Interviewer: The target is a Mut7-C RNAse domain-containing protein from Methanomicrobia.

Target sequence: MKENKGEKELRFVTDRMLGKLSTWLRILGHDTVYAAEVKGKSVEGEEDEDKALVAFAEHEARILLTRDKNLASSARKRGVQCVQIKTDDAMEQLKELLRHNVFINLEPVPARCSECNARVRKVAEGEEAILREKSYVPASMVGKCEFWVCERCGRIYWEGGHWRNMRERLRQLK

Starting minibinder: MSGYGMMMNKISDNEFILFIGSPEDNEGMALILEYDEEKDRFRVIDLEEVSFEEAEKLVEKYQ

Backbone model:
Amino acid sequence: MKENKGEKELRFVTDRMLGKLSTWLRILGHDTVYAAEVKGKSVEGEEDEDKALVAFAEHEARILLTRDKNLASSARKRGVQCVQIKTDDAMEQLKELLRHNVFINLEPVPARCSECNARVRKVAEGEEAILREKSYVPASMVGKCEFWVCERCGRIYWEGGHWRNMRERLRQLK
Amino acid sequence: MSGYGMMMNKISDNEFILFIGSPEDNEGMALILEYDEEKDRFRVIDLEEVSFEEAEKLVEKYQ
């Protein structure tokens, strides 16, 4: 059954060394689970965290992103799609993903919360008070652009007005 | 914690630039996008880290 999720949405799980990459992937609209969210505690009899991460990626059919060569090898042995990330800088890591033929499908509207990976929803007319609660929201843009809010943590995202006009102009330039 | 804003401008016939940034963190990313008319979607051609201040100047330049 197909959902309205933009075409070819990729889903990821990242190891503990890729926190910033996870943030950017979420901002770019990809469902991305960070390693700490997979294993939340240590208990007596705790298994290998690496095995748990690979099993999670397999169970949810996610692409595993890791800087750890041994983890990547373990994932490949189980048939889990995996990209070993070689660089330290998040922007270079994103470029690395492009080189690995991993397609980053950009949806130009906010879709995922950078902090918690929850979906965001549009802020409705009449809800402007929630925008004023956040000091980082440009007050001059309230009522002039689209806003989205994370239903879990309340973080606000916005889109400038150029996007909709641009698509109309593209159709006219044909 | 900071939020993120997005803004897209056209830079040539089939190329666009998308700015994503956080004003409070002075952090941002500029993506060069190509519009694929047959698929009605954007493909990321390139990306670079920019400060939010740099992103604002680029948005004004490509009006």

Designer: All structures and binding outcomes here are computed predictions, not measurements.

Interviewer: What does G3I+M6I+E49V do to the binder?

Designer: Predicted binding is reduced. Originally, binder M6 in the first strand makes backbone hydrogen bonds with target W158 and G160, G3 grazes target W158, and E49 meets target M91. The variant cannot be placed reliably, so its contacts offer no explanation.

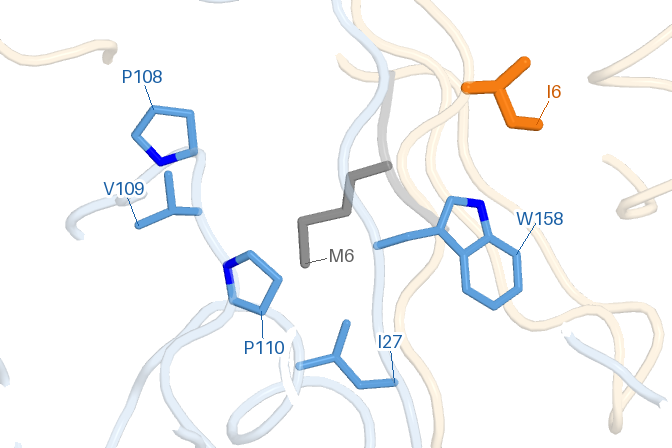
M6I overlaid on the earlier pose near target P110 and W158, with the old side chain gray, the new orange and target residues blue. The close-ups each come from a single predicted structure, whose polar contacts are dashed; the text goes by what most predictions agree on, which may be fewer bonds.

Interviewer: And K39L, in a loop?

Designer: Predicted binding is essentially unchanged. Lysine has no stable partner, while leucine reaches target G6, and binder R41 gains a salt bridge to target E107. Despite these contacts, the starting design remains the running best.

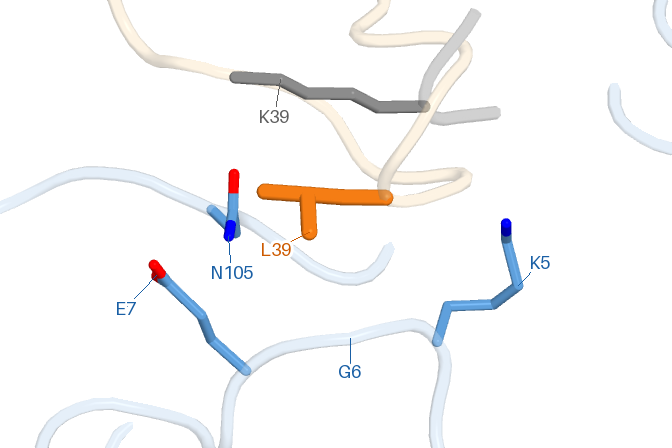
K39L beside target K5, G6 and N105.

Interviewer: What about E37Q in that loop?

Designer: It is predicted to bind worse. Glutamate brushes target K174, whereas glutamine has no lasting contact. Losing a weak charge attraction may be the cost.

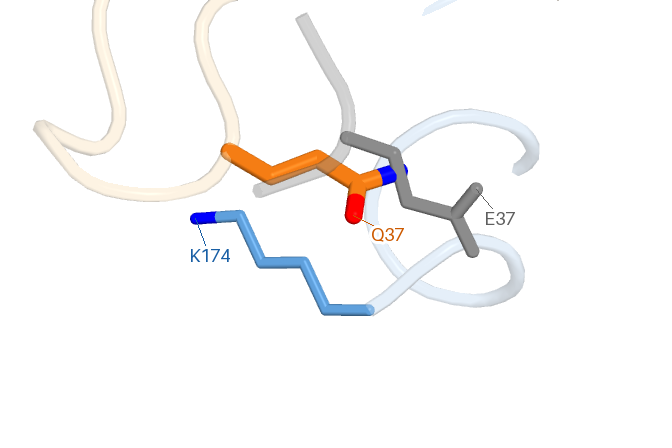
E37Q near target K174.

Interviewer: How does G3F fare, just before the first strand?

Designer: The modelled interaction gets weaker. Phenylalanine reaches target I27, but the binder shifts, and its Y4 loses both target W24 and the backbone bond to W158. Both bulky replacements for G3 appear in losing designs, suggesting this position needs something small or flexible.

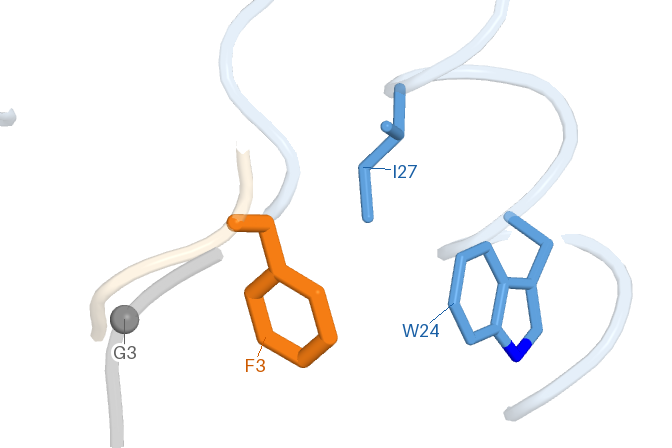
G3F near target W24 and I27, with the old binder overlaid on the new pose.

Interviewer: What happens with the loop mutations M1E+D25K?

Designer: Predicted affinity is higher, making this the running best. Binder residue 1 trades a backbone hydrogen bond to target R155 for contact with Y136. Unlike D25, binder K25 approaches target K20, an unpromising pairing of like charges. Binder F42 and V44 gain contacts with target L106 and I104, which may help, but neither mutation can be credited alone.

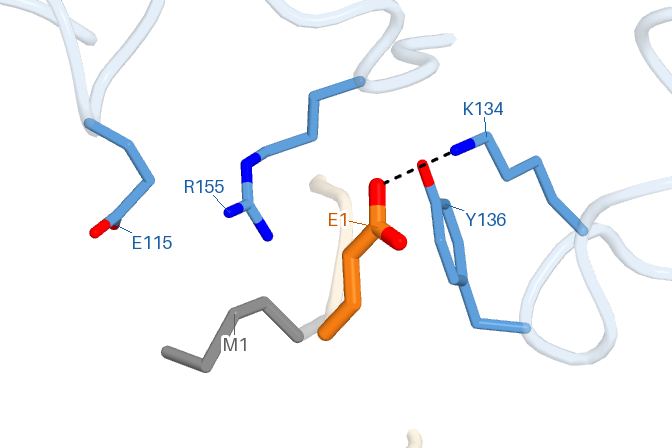
M1E among target K134, Y136 and R155.

Interviewer: And N9F+K10P+R43F?

Designer: Predicted binding is improved, and all three carry forward. In the first strand, binder F9 gains contact with target H162, while P10 keeps lysine's contact with target M166. In the fourth, residue 43 moves from target F103 to N105, and binder F42 and V44 form backbone bonds with target L106 and I104. That strand pairing plausibly contributes, though the mutations' effects cannot be separated.

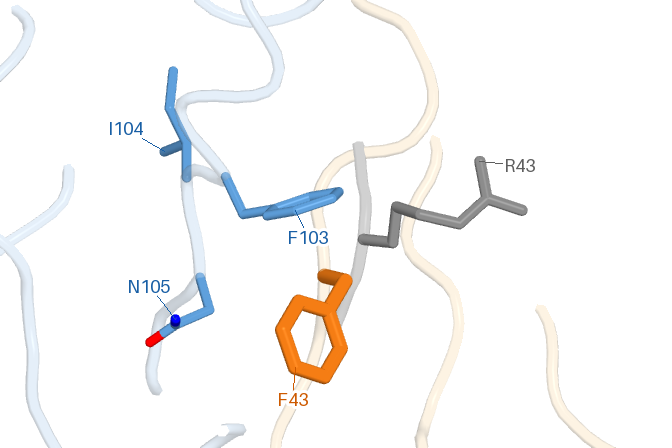
R43F beside target F103, I104 and N105.

Interviewer: What does the loop mutation E24Y give?

Designer: It is inferior by the score. Either side chain rests against target Y136, but binder E1 loses its hydrogen bond to that residue. The added ring may disturb their arrangement.

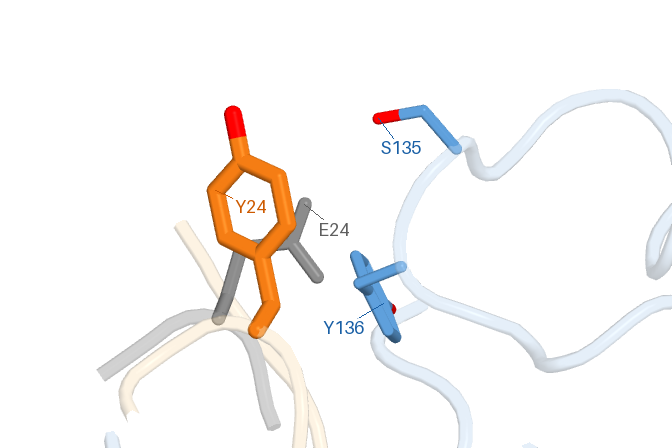
E24Y beside target S135 and Y136.

Interviewer: How about shortening the first residue with E1D?

Designer: This is predicted to bind better and becomes the running best. Glutamate forms a salt bridge with target K134 and a hydrogen bond with Y136; aspartate instead pairs with target R155. The shorter acid may suit that arginine. Binder R41 also gains a hydrogen bond to the backbone of target N105.

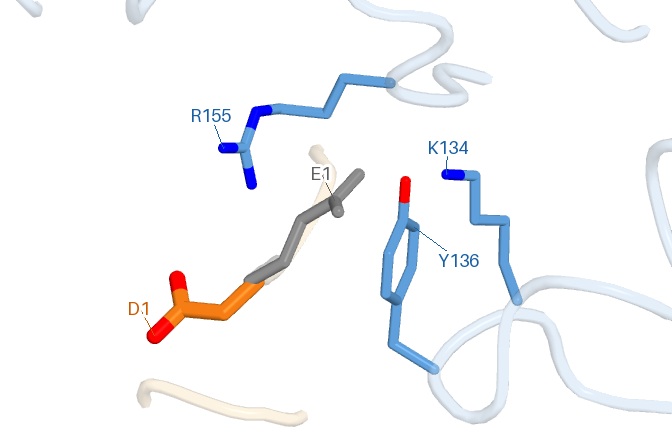
E1D among target K134, Y136 and R155.

Interviewer: What comes of M29L+D40W+R41Q?

Designer: Predicted affinity is far lower. In the fourth strand, tryptophan contacts target K174 but forfeits the salt bridge to R167, and glutamine loses arginine's hydrogen bonds to target N105. In the third, leucine keeps target W24 and M91 but misses L94. The polar losses are plausible causes, though none is isolated.

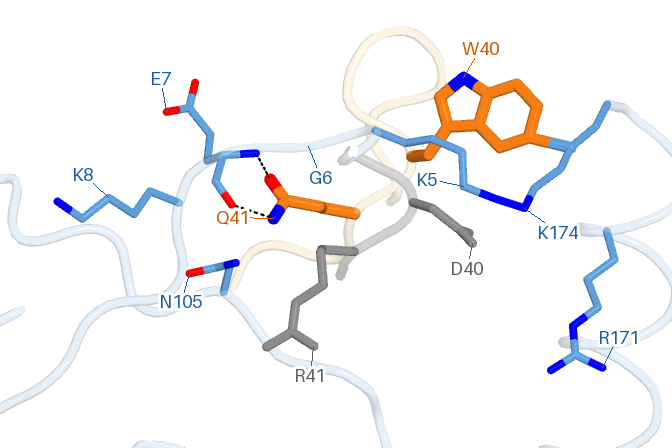
R41Q and D40W with target G6, N105 and K174.

Interviewer: And E34H+D40I+I45S, across those same strands?

Designer: The modelled interaction weakens. Binder E34 and I45 only skim the target, and none of the replacements holds a contact. The bridge from binder D40 to target R167 disappears again, hinting that this charge pair matters.

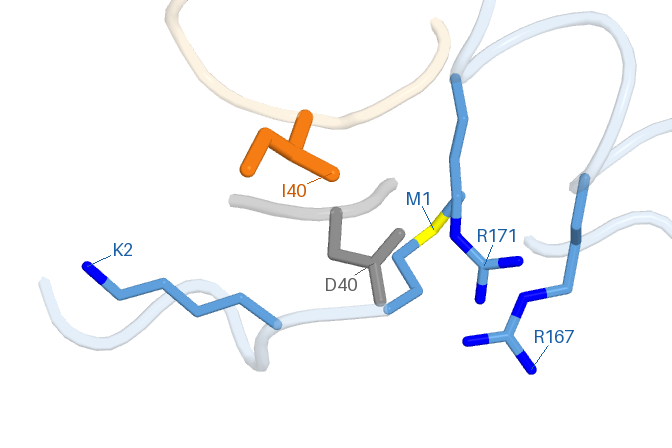
D40I near target R167 and R171.

Interviewer: What does S12D do, in the loop after the first strand?

Designer: It is predicted to bind worse. Neither residue consistently touches the target, so local contacts don't explain it. Farther away, binder R41 and L47 lose hydrogen bonds to target N105 and K95.

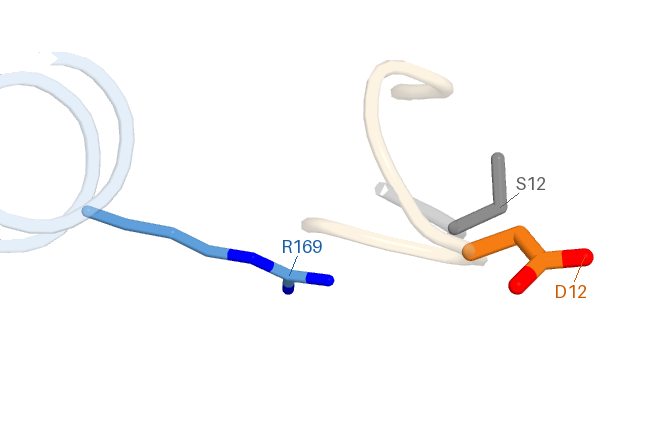
S12D near target R169.

Interviewer: Suppose the step is P10I+S12L?

Designer: Predicted binding is greatly reduced. Isoleucine loses proline's contact with target M166, leucine finds no partner, and binder M6 loses target V109 and E159. Proline's rigidity may help position the first strand, but S12L could also contribute.

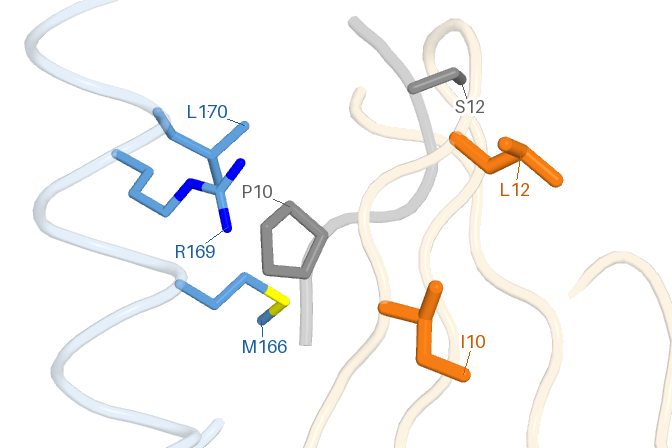
P10I and S12L near target M166, R169 and L170.

Interviewer: How does F9E+F42Y+L47S compare?

Designer: It is far inferior by the score, and the binder shifts. Residue 9 loses a marginal contact. Tyrosine keeps the backbone bond to target L106 but loses W163. Serine bonds to the backbone of target M91, giving up leucine's packing against M91, L94 and K95. Added polarity probably suits these largely hydrophobic patches poorly.

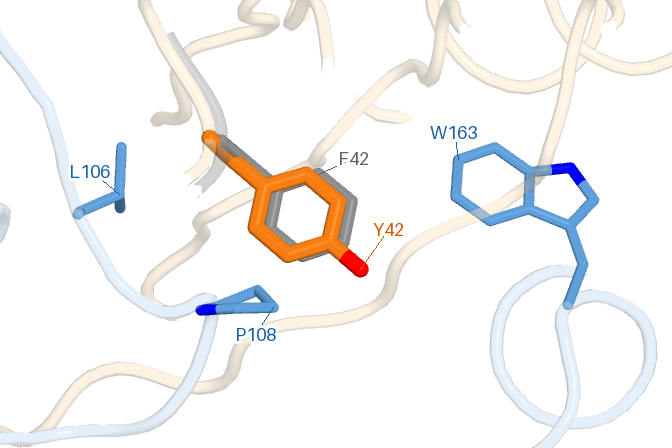
F42Y among target L106, P108 and W163.

Interviewer: What about Y4F+E24R?

Designer: Predicted affinity is lower. Phenylalanine preserves tyrosine's first-strand contacts with target W24, I27, Y157 and W158, while arginine keeps target Y136 and adds a hydrogen bond to S135. These contacts don't explain the decline, although both designs that replace binder E24 lose ground.

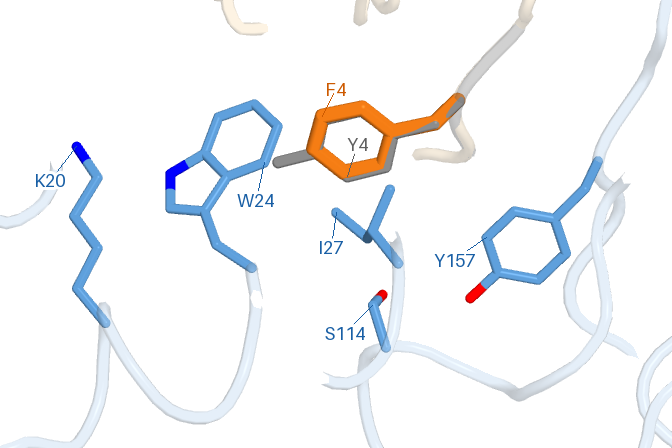
Y4F among target W24, I27 and Y157.

Interviewer: And Y35K+R41Y?

Designer: The modelled interaction gets much weaker. In the third strand, lysine loses tyrosine's contact with target R167, and binder D40 loses its bridge there too. Tyrosine at binder position 41 only grazes target K8 and L106, without arginine's bonds to N105. Both polar anchors seem disrupted.

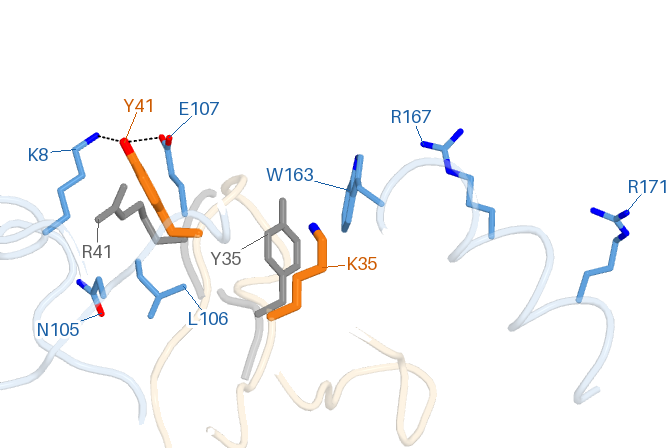
R41Y and Y35K with target K8, N105 and R167.

Interviewer: What does F42V+V44Y do in the fourth strand?

Designer: It is predicted to bind far worse. Valine loses phenylalanine's packing against target P108 and W163, while tyrosine retains only target L98. The backbone bonds to target L106 and I104 both vanish, suggesting that the pairing depends on side chains of suitable size.

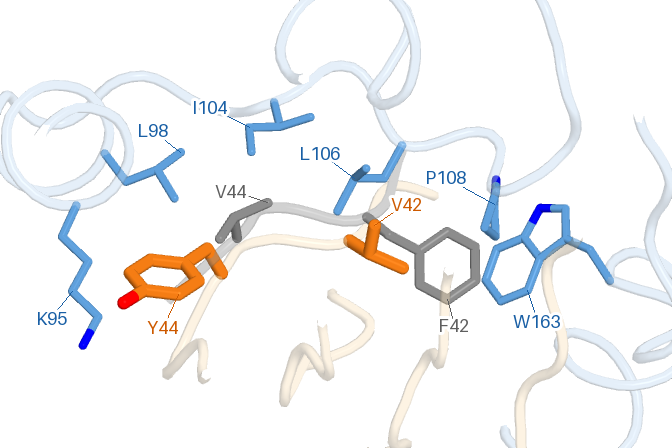
F42V and V44Y among target L98, I104, L106 and W163.

Interviewer: Which design is best overall?

Designer: The one carrying M1D+N9F+K10P+D25K+R43F relative to the start. It is predicted to bind far better than the starting design, with a confidently modelled interface.

Final sequence: DSGYGMMMFPISDNEFILFIGSPEKNEGMALILEYDEEKDRFFVIDLEEVSFEEAEKLVEKYQ

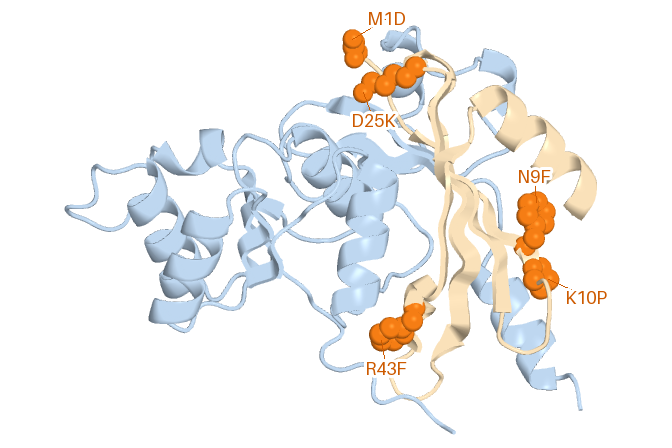
The final complex, with the target pale blue, the binder pale orange and side chains that differ from the start as orange spheres.

Interviewer: So what does this target want from a binder?

Designer: The predictions favor backbone pairing along two binder strands: Y4 and M6 with target W158 and G160, and F42 and V44 with target L106 and I104. Hydrophobic side chains accompany it, with phenylalanine at binder position 42, compact valine at 44 and leucine at 47. Around them, the predictions favor a short acid at 1 for target R155, aspartate at 40 and tyrosine at 35 for target R167, and arginine at 41 for target N105. Binder F9, P10 and F43 are favored as a group.

They disfavor bulk at binder position 3, polar replacements at 42 and 47, removing the acids at 24, 37 or 40, and aspartate or leucine at 12. Many of these preferences come from combined mutations, so the individual assignments remain inferences.